# Mutating a minibinder against a MarR family regulator

The target was a MarR family transcriptional regulator from Pelagibacterium, possibly a single domain of it. Its binding site combined largely nonpolar helical surface, including M43, V111 and L142, with polar residues such as R20 and E104 and loops around P47 and L61.

Target sequence: MFDYQAATPHWVNRLSFLIRAEVQQRFKAAGYAITAEEWAMLMLLWPNAPQSMGQLAAVSLRDRTTVTRLVDSMVAKGLLERTPAPNDRRSVLVDLGPKGRALEAPLTAIVGDFIAQATKGLSADEIARANAVLQKMTANILGENDPLS

The starting minibinder had 94 residues and met this site with three helices.

Starting sequence: DDDDERRRREALTRLFLVDLFLSSFFDDDSDDPVARARALNARERVFEKSFERALRAGFSDELRRVYDWQRRLFRHLRRRLAANPEARAFFRSQ

Structure prediction before any mutation:
Amino acid sequence: MFDYQAATPHWVNRLSFLIRAEVQQRFKAAGYAITAEEWAMLMLLWPNAPQSMGQLAAVSLRDRTTVTRLVDSMVAKGLLERTPAPNDRRSVLVDLGPKGRALEAPLTAIVGDFIAQATKGLSADEIARANAVLQKMTANILGENDPLS
Amino acid sequence: DDDDERRRREALTRLFLVDLFLSSFFDDDSDDPVARARALNARERVFEKSFERALRAGFSDELRRVYDWQRRLFRHLRRRLAANPEARAFFRSQ
């Protein structure tokens, strides 16, 4: 009888794995031949471009040489582009290239379709209740009384 | 109205996409506490910029809740890293 009280964290862990695997599979099925490191770089730059090479290295926990090589490869593919930093000889700015900018919309649409499929058949009330439960569990772990107060 | 709901959905989807892929950077197992502290700050800034983009799409109340939750998470993670004196010194230098 002990086992059922732990079922909620087990389901959360199972869903987390399935969400990540399904999103990546849908990108591949749609024909986007982009490595995981390349996706991660685009995710960093879509909300916040341009960035310096140092900023990108810090986020990735990669050394500067590894990040530089990845950026140069992505520039050659048209995913990224180098932007000269005016009056700052220490900075090489990295921006989205035309192909990199073009990927955000279709990838966002694929993820939106996944979310719609994953919540199919759930009412708005069911979704709101599930979110409230998960938010309460999160607040308990963080040591807070009310997640929205 | 359907256009407002669509914009809200797109904005939340973009935030979800950023969060999904930022977590893959946390898979790296660095023993350098300053590098981890620097990465945490840098990732928080990426989220802040994603949130600013979402706000310009026009949904403040739902997005404010997402923002508050993410800030709580970053504060929690920062507290855990700041148990290390070198990481704490790095955070104070920012």
């Amino acid at each position: 009888m002990f086992d059922y009280q732990a079922a909620t964290p087990h389901w959360v862990n199972r869903l987390s794995f399935l969400i990540r695997a399904e999103v990546q599979q849908r990108f591949k099925a749609a024909g986007y031949a982009i490595t995981a490191e390349e996706w991660a770089m685009l995710m960093l730059l879509w909300p916040n471009a341009p960035q310096s090479m140092g900023q990108l290295a810090a986020v990735s926990l990669r050394d500067r040489t590894t990040v530089t090589r990845l950026v140069d490869s992505m520039v050659a593919k048209g995913l990224l582009e180098r932007t000269p930093a005016p009056n700052d000889r220490r900075s090489v700015l990295v921006d989205l290239g035309p192909k990199g900018r073009a990927l955000e919309a279709p990838l966002t649409a694929i993820v939106g379709d996944f979310i719609a499929q994953a919540t199919k058949g759930l009412s708005a009330d069911e979704i709101a209740r599930a979110n409230a439960v998960l938010q309460k569990m999160t607040a308990n772990i963080l040591g807070e009384n009310d997640p929205l107060s | 109205d359907d256009d407002d709901e669509r914009r809200r959905r797109e904005a939340l989807t973009r935030l979800f996409l950023v969060d999904l892929f930022l977590s893959s950077f946390f898979d790296d197992d660095s023993d350098d506490p300053v590098a981890r502290a620097r990465a945490l700050n840098a990732r928080e800034r990426v989220f802040e910029k994603s949130f600013e983009r979402a706000l310009r799409a026009g949904f403040s109340d739902e997005l404010r809740r997402v923002y508050d939750w993410q800030r709580r998470l970053f504060r929690h993670l920062r507290r855990r890293l700041a148990a290390n004196p070198e990481a704490r010194a790095f955070f104070r230098s920012q």

All structures and binding effects described here were computed, not measured. Each mutant was made from, and compared with, the best design so far, called the working design.

## 1. R53M

Binder R53, in helix 2, lay against target P47, hydrogen-bonded to the W46 backbone and formed a salt bridge with E104. Following R53M, predicted binding was weaker, and the mutation was dropped. The mutant had no reliable docked position. Methionine offers neither charge nor a hydrogen-bond donor, so both polar links were probably lost.

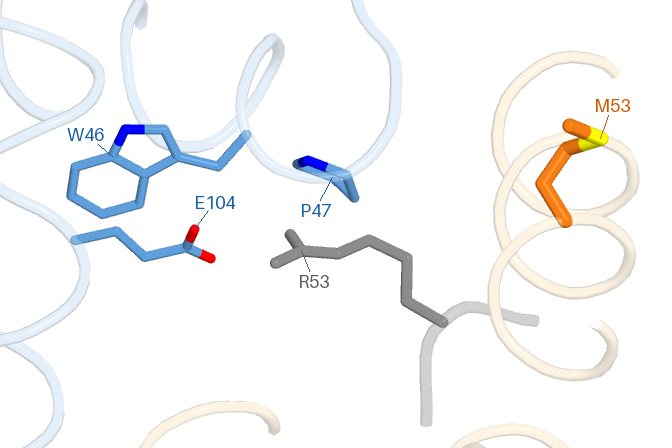
R53M overlaid on the earlier pose near target W46, P47 and E104, with the old side chain gray, the new one orange and target residues blue. Here and below, any dashes link polar atoms that lie close in one sampled model; a bond that most other predictions lack is treated as absent in the text.

## 2. H76D

Binder H76, in helix 3, rested on target L142. With H76D applied, predicted binding was reduced, and histidine stayed. No convincing complex emerged, perhaps because a short, charged side chain covers leucine poorly.

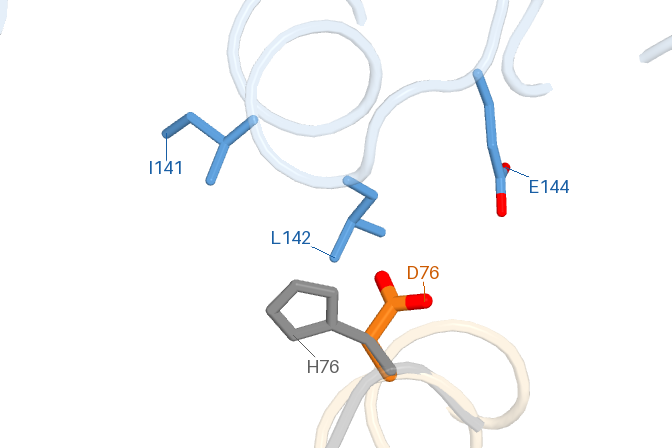
H76D overlaid on the earlier pose near target I141, L142 and E144.

## 3. H76Y

The same histidine over target L142 was next changed to tyrosine. With H76Y in place, the binder was predicted to outbind the working design, and the mutation was kept. Y76 still touched L142, and its larger ring plausibly covered that nonpolar side chain better than histidine or aspartate could.

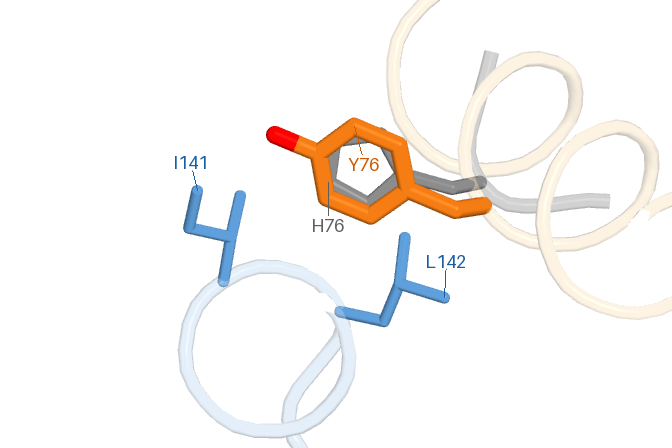
H76Y beside target I141 and L142.

## 4. L17M

Binder L17, in helix 1, contacted target M43 and V111. Following L17M, modelled binding was stronger, and the mutation joined H76Y in the working design. M17 retained both partners and added target L107 and T108. Its longer, flexible chain probably fitted further into this mostly hydrophobic patch.

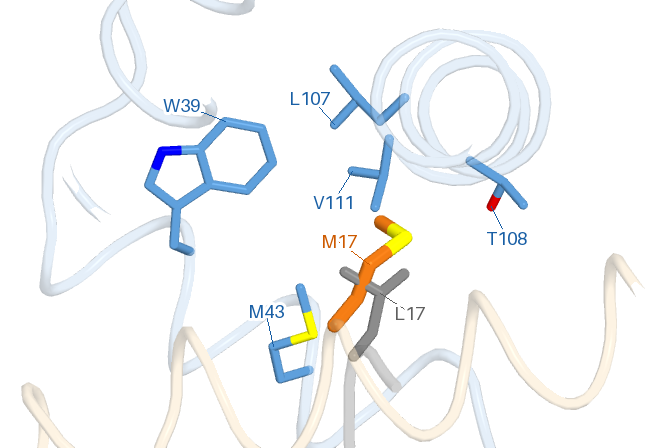
L17M among target W39, M43, L107, T108 and V111.

## 5. R38E

Binder R38, in helix 2, only grazed target A58. With R38E applied, predicted binding fell sharply, and the mutation was rejected. The mutant could not be placed with confidence. So slight a contact did not explain the loss, although charge reversal may have disturbed the binder's fold or its approach to the neighbouring target loop.

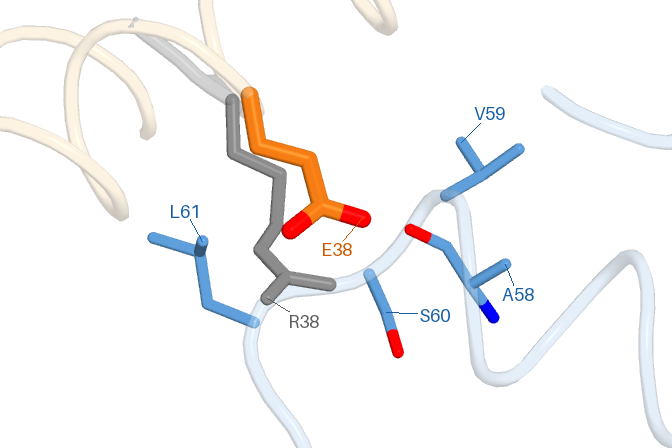
R38E overlaid on the earlier pose near target A58, V59, S60 and L61.

## 6. R14L

Binder R14, in helix 1, leaned on target T108. With R14L in place, the binder was predicted to fall far short of the working design, which kept its arginine. No dependable binding mode was found. Leucine may have lacked the reach and positive charge suited to a surface bordering target E104.

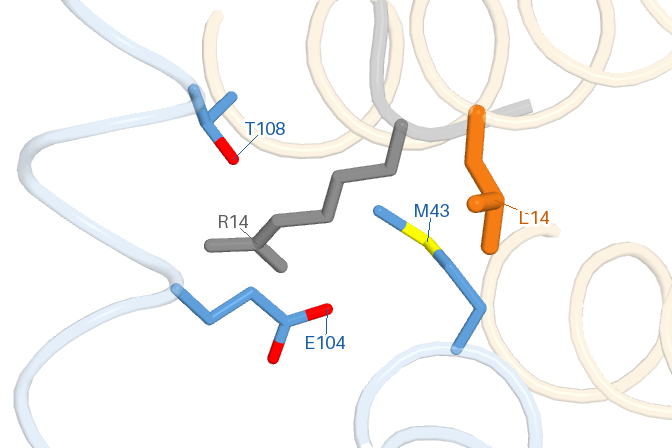
R14L overlaid on the earlier pose near target M43, E104 and T108.

## 7. E10L

Binder E10, one helical turn earlier, brushed target T108. Following E10L, computed binding was much weaker, and the mutation was discarded. The complex became uncertain, which the marginal contact could not account for. Glutamate may have steadied helix 1 by pairing with nearby binder arginines.

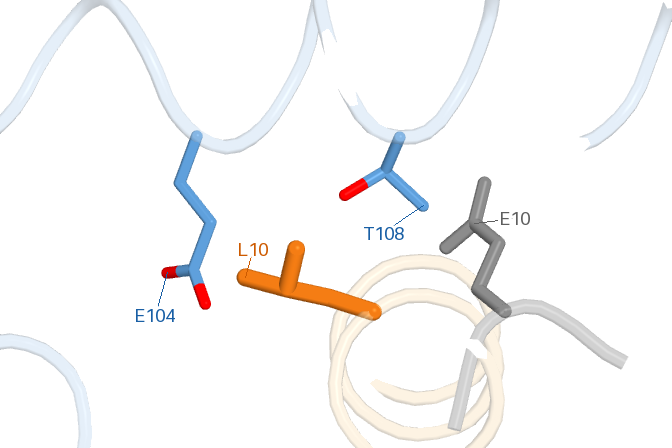
E10L overlaid on the earlier pose near target E104 and T108.

## 8. S50A

Binder S50, in helix 2, sat against target P47. With S50A applied, predicted binding was roughly maintained, and the working design stayed as it was. A50 also touched P47, suggesting that this contact did not need the hydroxyl.

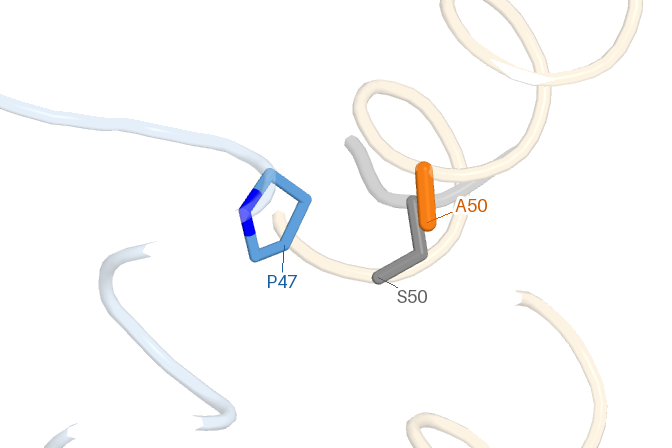
S50A beside target P47.

## 9. M17N

Binder M17 spanned target M43, L107, T108 and V111. With M17N in place, the binder was predicted to underperform the working design badly, so methionine remained. The mutant lacked a credible docked arrangement. A short, polar amide probably suited this greasy patch far less than leucine or methionine.

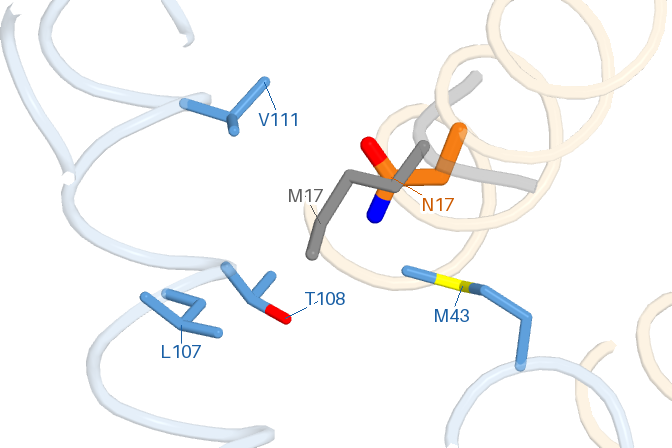
M17N overlaid on the earlier pose near target M43, L107, T108 and V111.

## 10. L73F

Binder L73, in helix 3, made only glancing contact with target L142. Following L73F, predicted binding was far weaker, and leucine was retained. No trustworthy placement was obtained. The contact offered little explanation, though the bulkier ring may have crowded the interface or the binder's own helices.

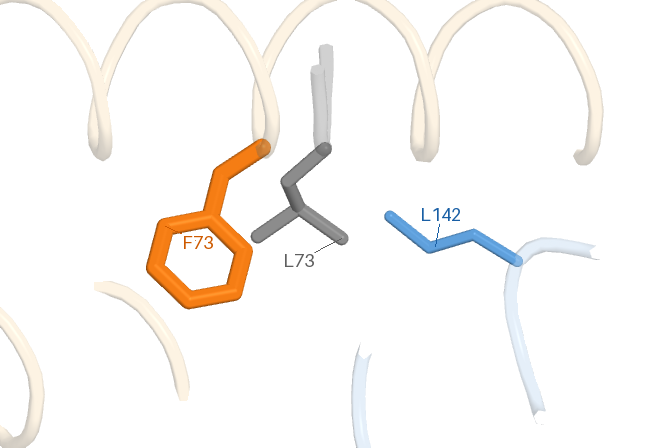
L73F overlaid on the earlier pose near target L142.

## 11. R43W

Binder R43, in helix 2, had hydrogen-bonded to the backbone of target V59 at the start, but had no persistent target contact in the working design. With R43W applied, predicted binding was enhanced, and the mutation was carried forward. W43 made no lasting contact either. Elsewhere, binder L22 gained target A40 and binder F25 gained target E37 and L61, while binder A42 lost target V59. The benefit therefore seemed indirect, perhaps from an adjustment in how the binder's helices sat.

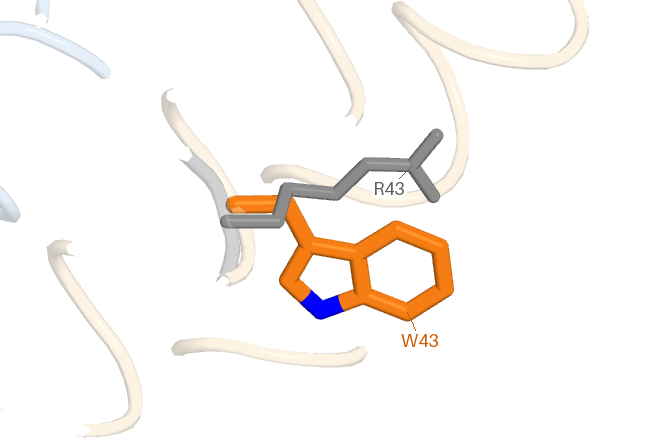
R43W, with no target residue close enough to be drawn.

## 12. W69E

Binder W69, in helix 3, covered target Q135, T138 and A139. With W69E in place, the binder was predicted to bind much less well than the working design, and tryptophan stayed. E69 scarcely reached Q135, and binder F16 lost target I19. A new salt bridge from binder R75 to target E144 apparently could not replace the broad ring's packing.

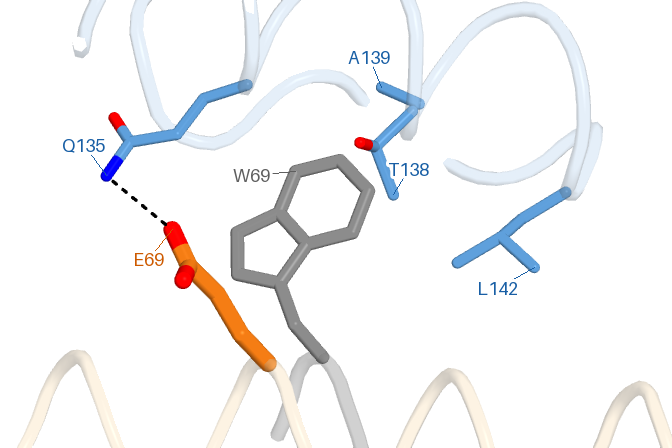
W69E near target Q135, T138, A139 and L142.

## 13. D27L

Binder D27, in helix 1, had no stable contact with the target. Following D27L, predicted binding was about as strong as before, and the mutation was not adopted. L27 likewise found no partner. Binder R14 lost its salt bridge to target E104, and binder F21 and R72 lost target W39 and L148, respectively, suggesting that these contacts could vary at little cost.

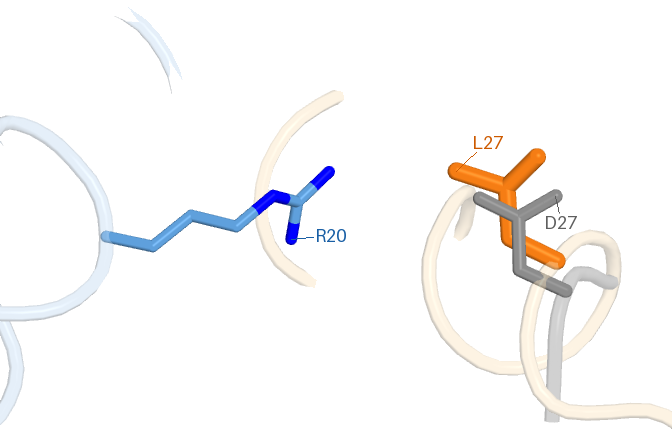
D27L near target R20.

## 14. Q94F

Binder Q94, in the terminal loop, lightly touched target A58. With Q94F applied, modelled binding was essentially maintained, and glutamine was left in place. F94 settled against A58, and binder R75 formed a salt bridge with target E144. Contacts at the chain's end or the site's rim may have been too exposed to add much.

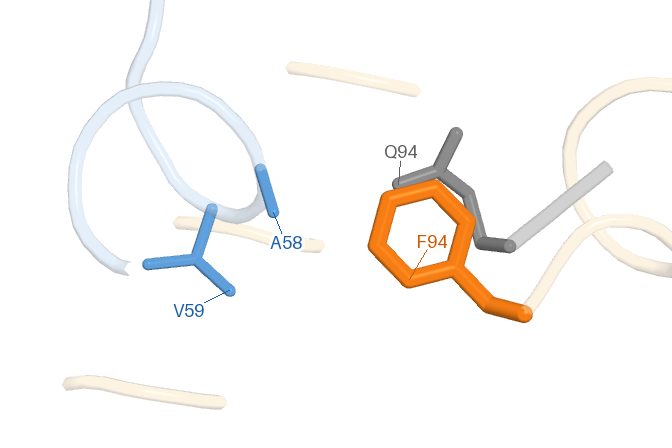
Q94F beside target A58 and V59.

## 15. F21A

Binder F21, in helix 1, nestled against target F27, W39 and M43. With F21A in place, the binder was predicted to roughly match the working design, which stayed unchanged. A21 kept only W39. Binder M17 and L20 also reached target W39 and binder F16 gained target I115, although L20 stopped packing against target R20. Neighbouring side chains may thus have compensated for the missing ring.

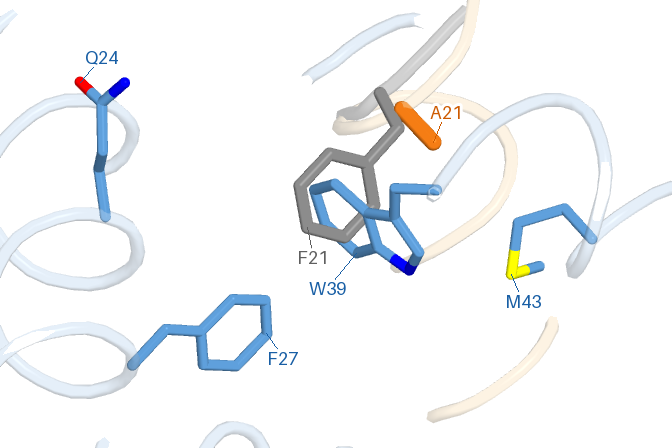
F21A among target Q24, F27, W39 and M43.

## The final design

The best design overall carried L17M+R43W+H76Y. Its predicted binding was far better than that of the starting design, and its interface was modelled with confidence.

Final sequence: DDDDERRRREALTRLFMVDLFLSSFFDDDSDDPVARARALNAWERVFEKSFERALRAGFSDELRRVYDWQRRLFRYLRRRLAANPEARAFFRSQ

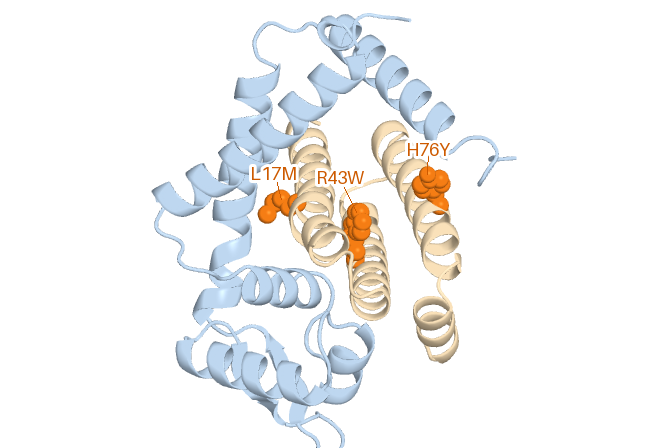
The final complex, with the target pale blue, the binder pale orange and side chains that differ from the start as orange spheres.

## What the target wanted from a binder

The predictions favored nonpolar packing in two regions. Binder position 17 wanted a long, flexible hydrophobic side chain against target M43, L107, T108 and V111. On helix 3, they favored tryptophan at binder position 69, over target Q135, T138 and A139, and tyrosine at 76, over target L142. The polar or acidic replacements tried at these positions all lowered predicted binding.

They also favored keeping binder R53 and R14, which both formed salt bridges with target E104 in the final model, and R38, which lay against target S60, L61 and R62. Tryptophan at binder position 43 helped, apparently indirectly, while binder positions 21, 27, 50 and 94 tolerated the substitutions tried. The changes to avoid were leucine at binder position 10 or 14, methionine at 53, charge reversal at 38 and phenylalanine at 73, even where the original residue had hardly met the target.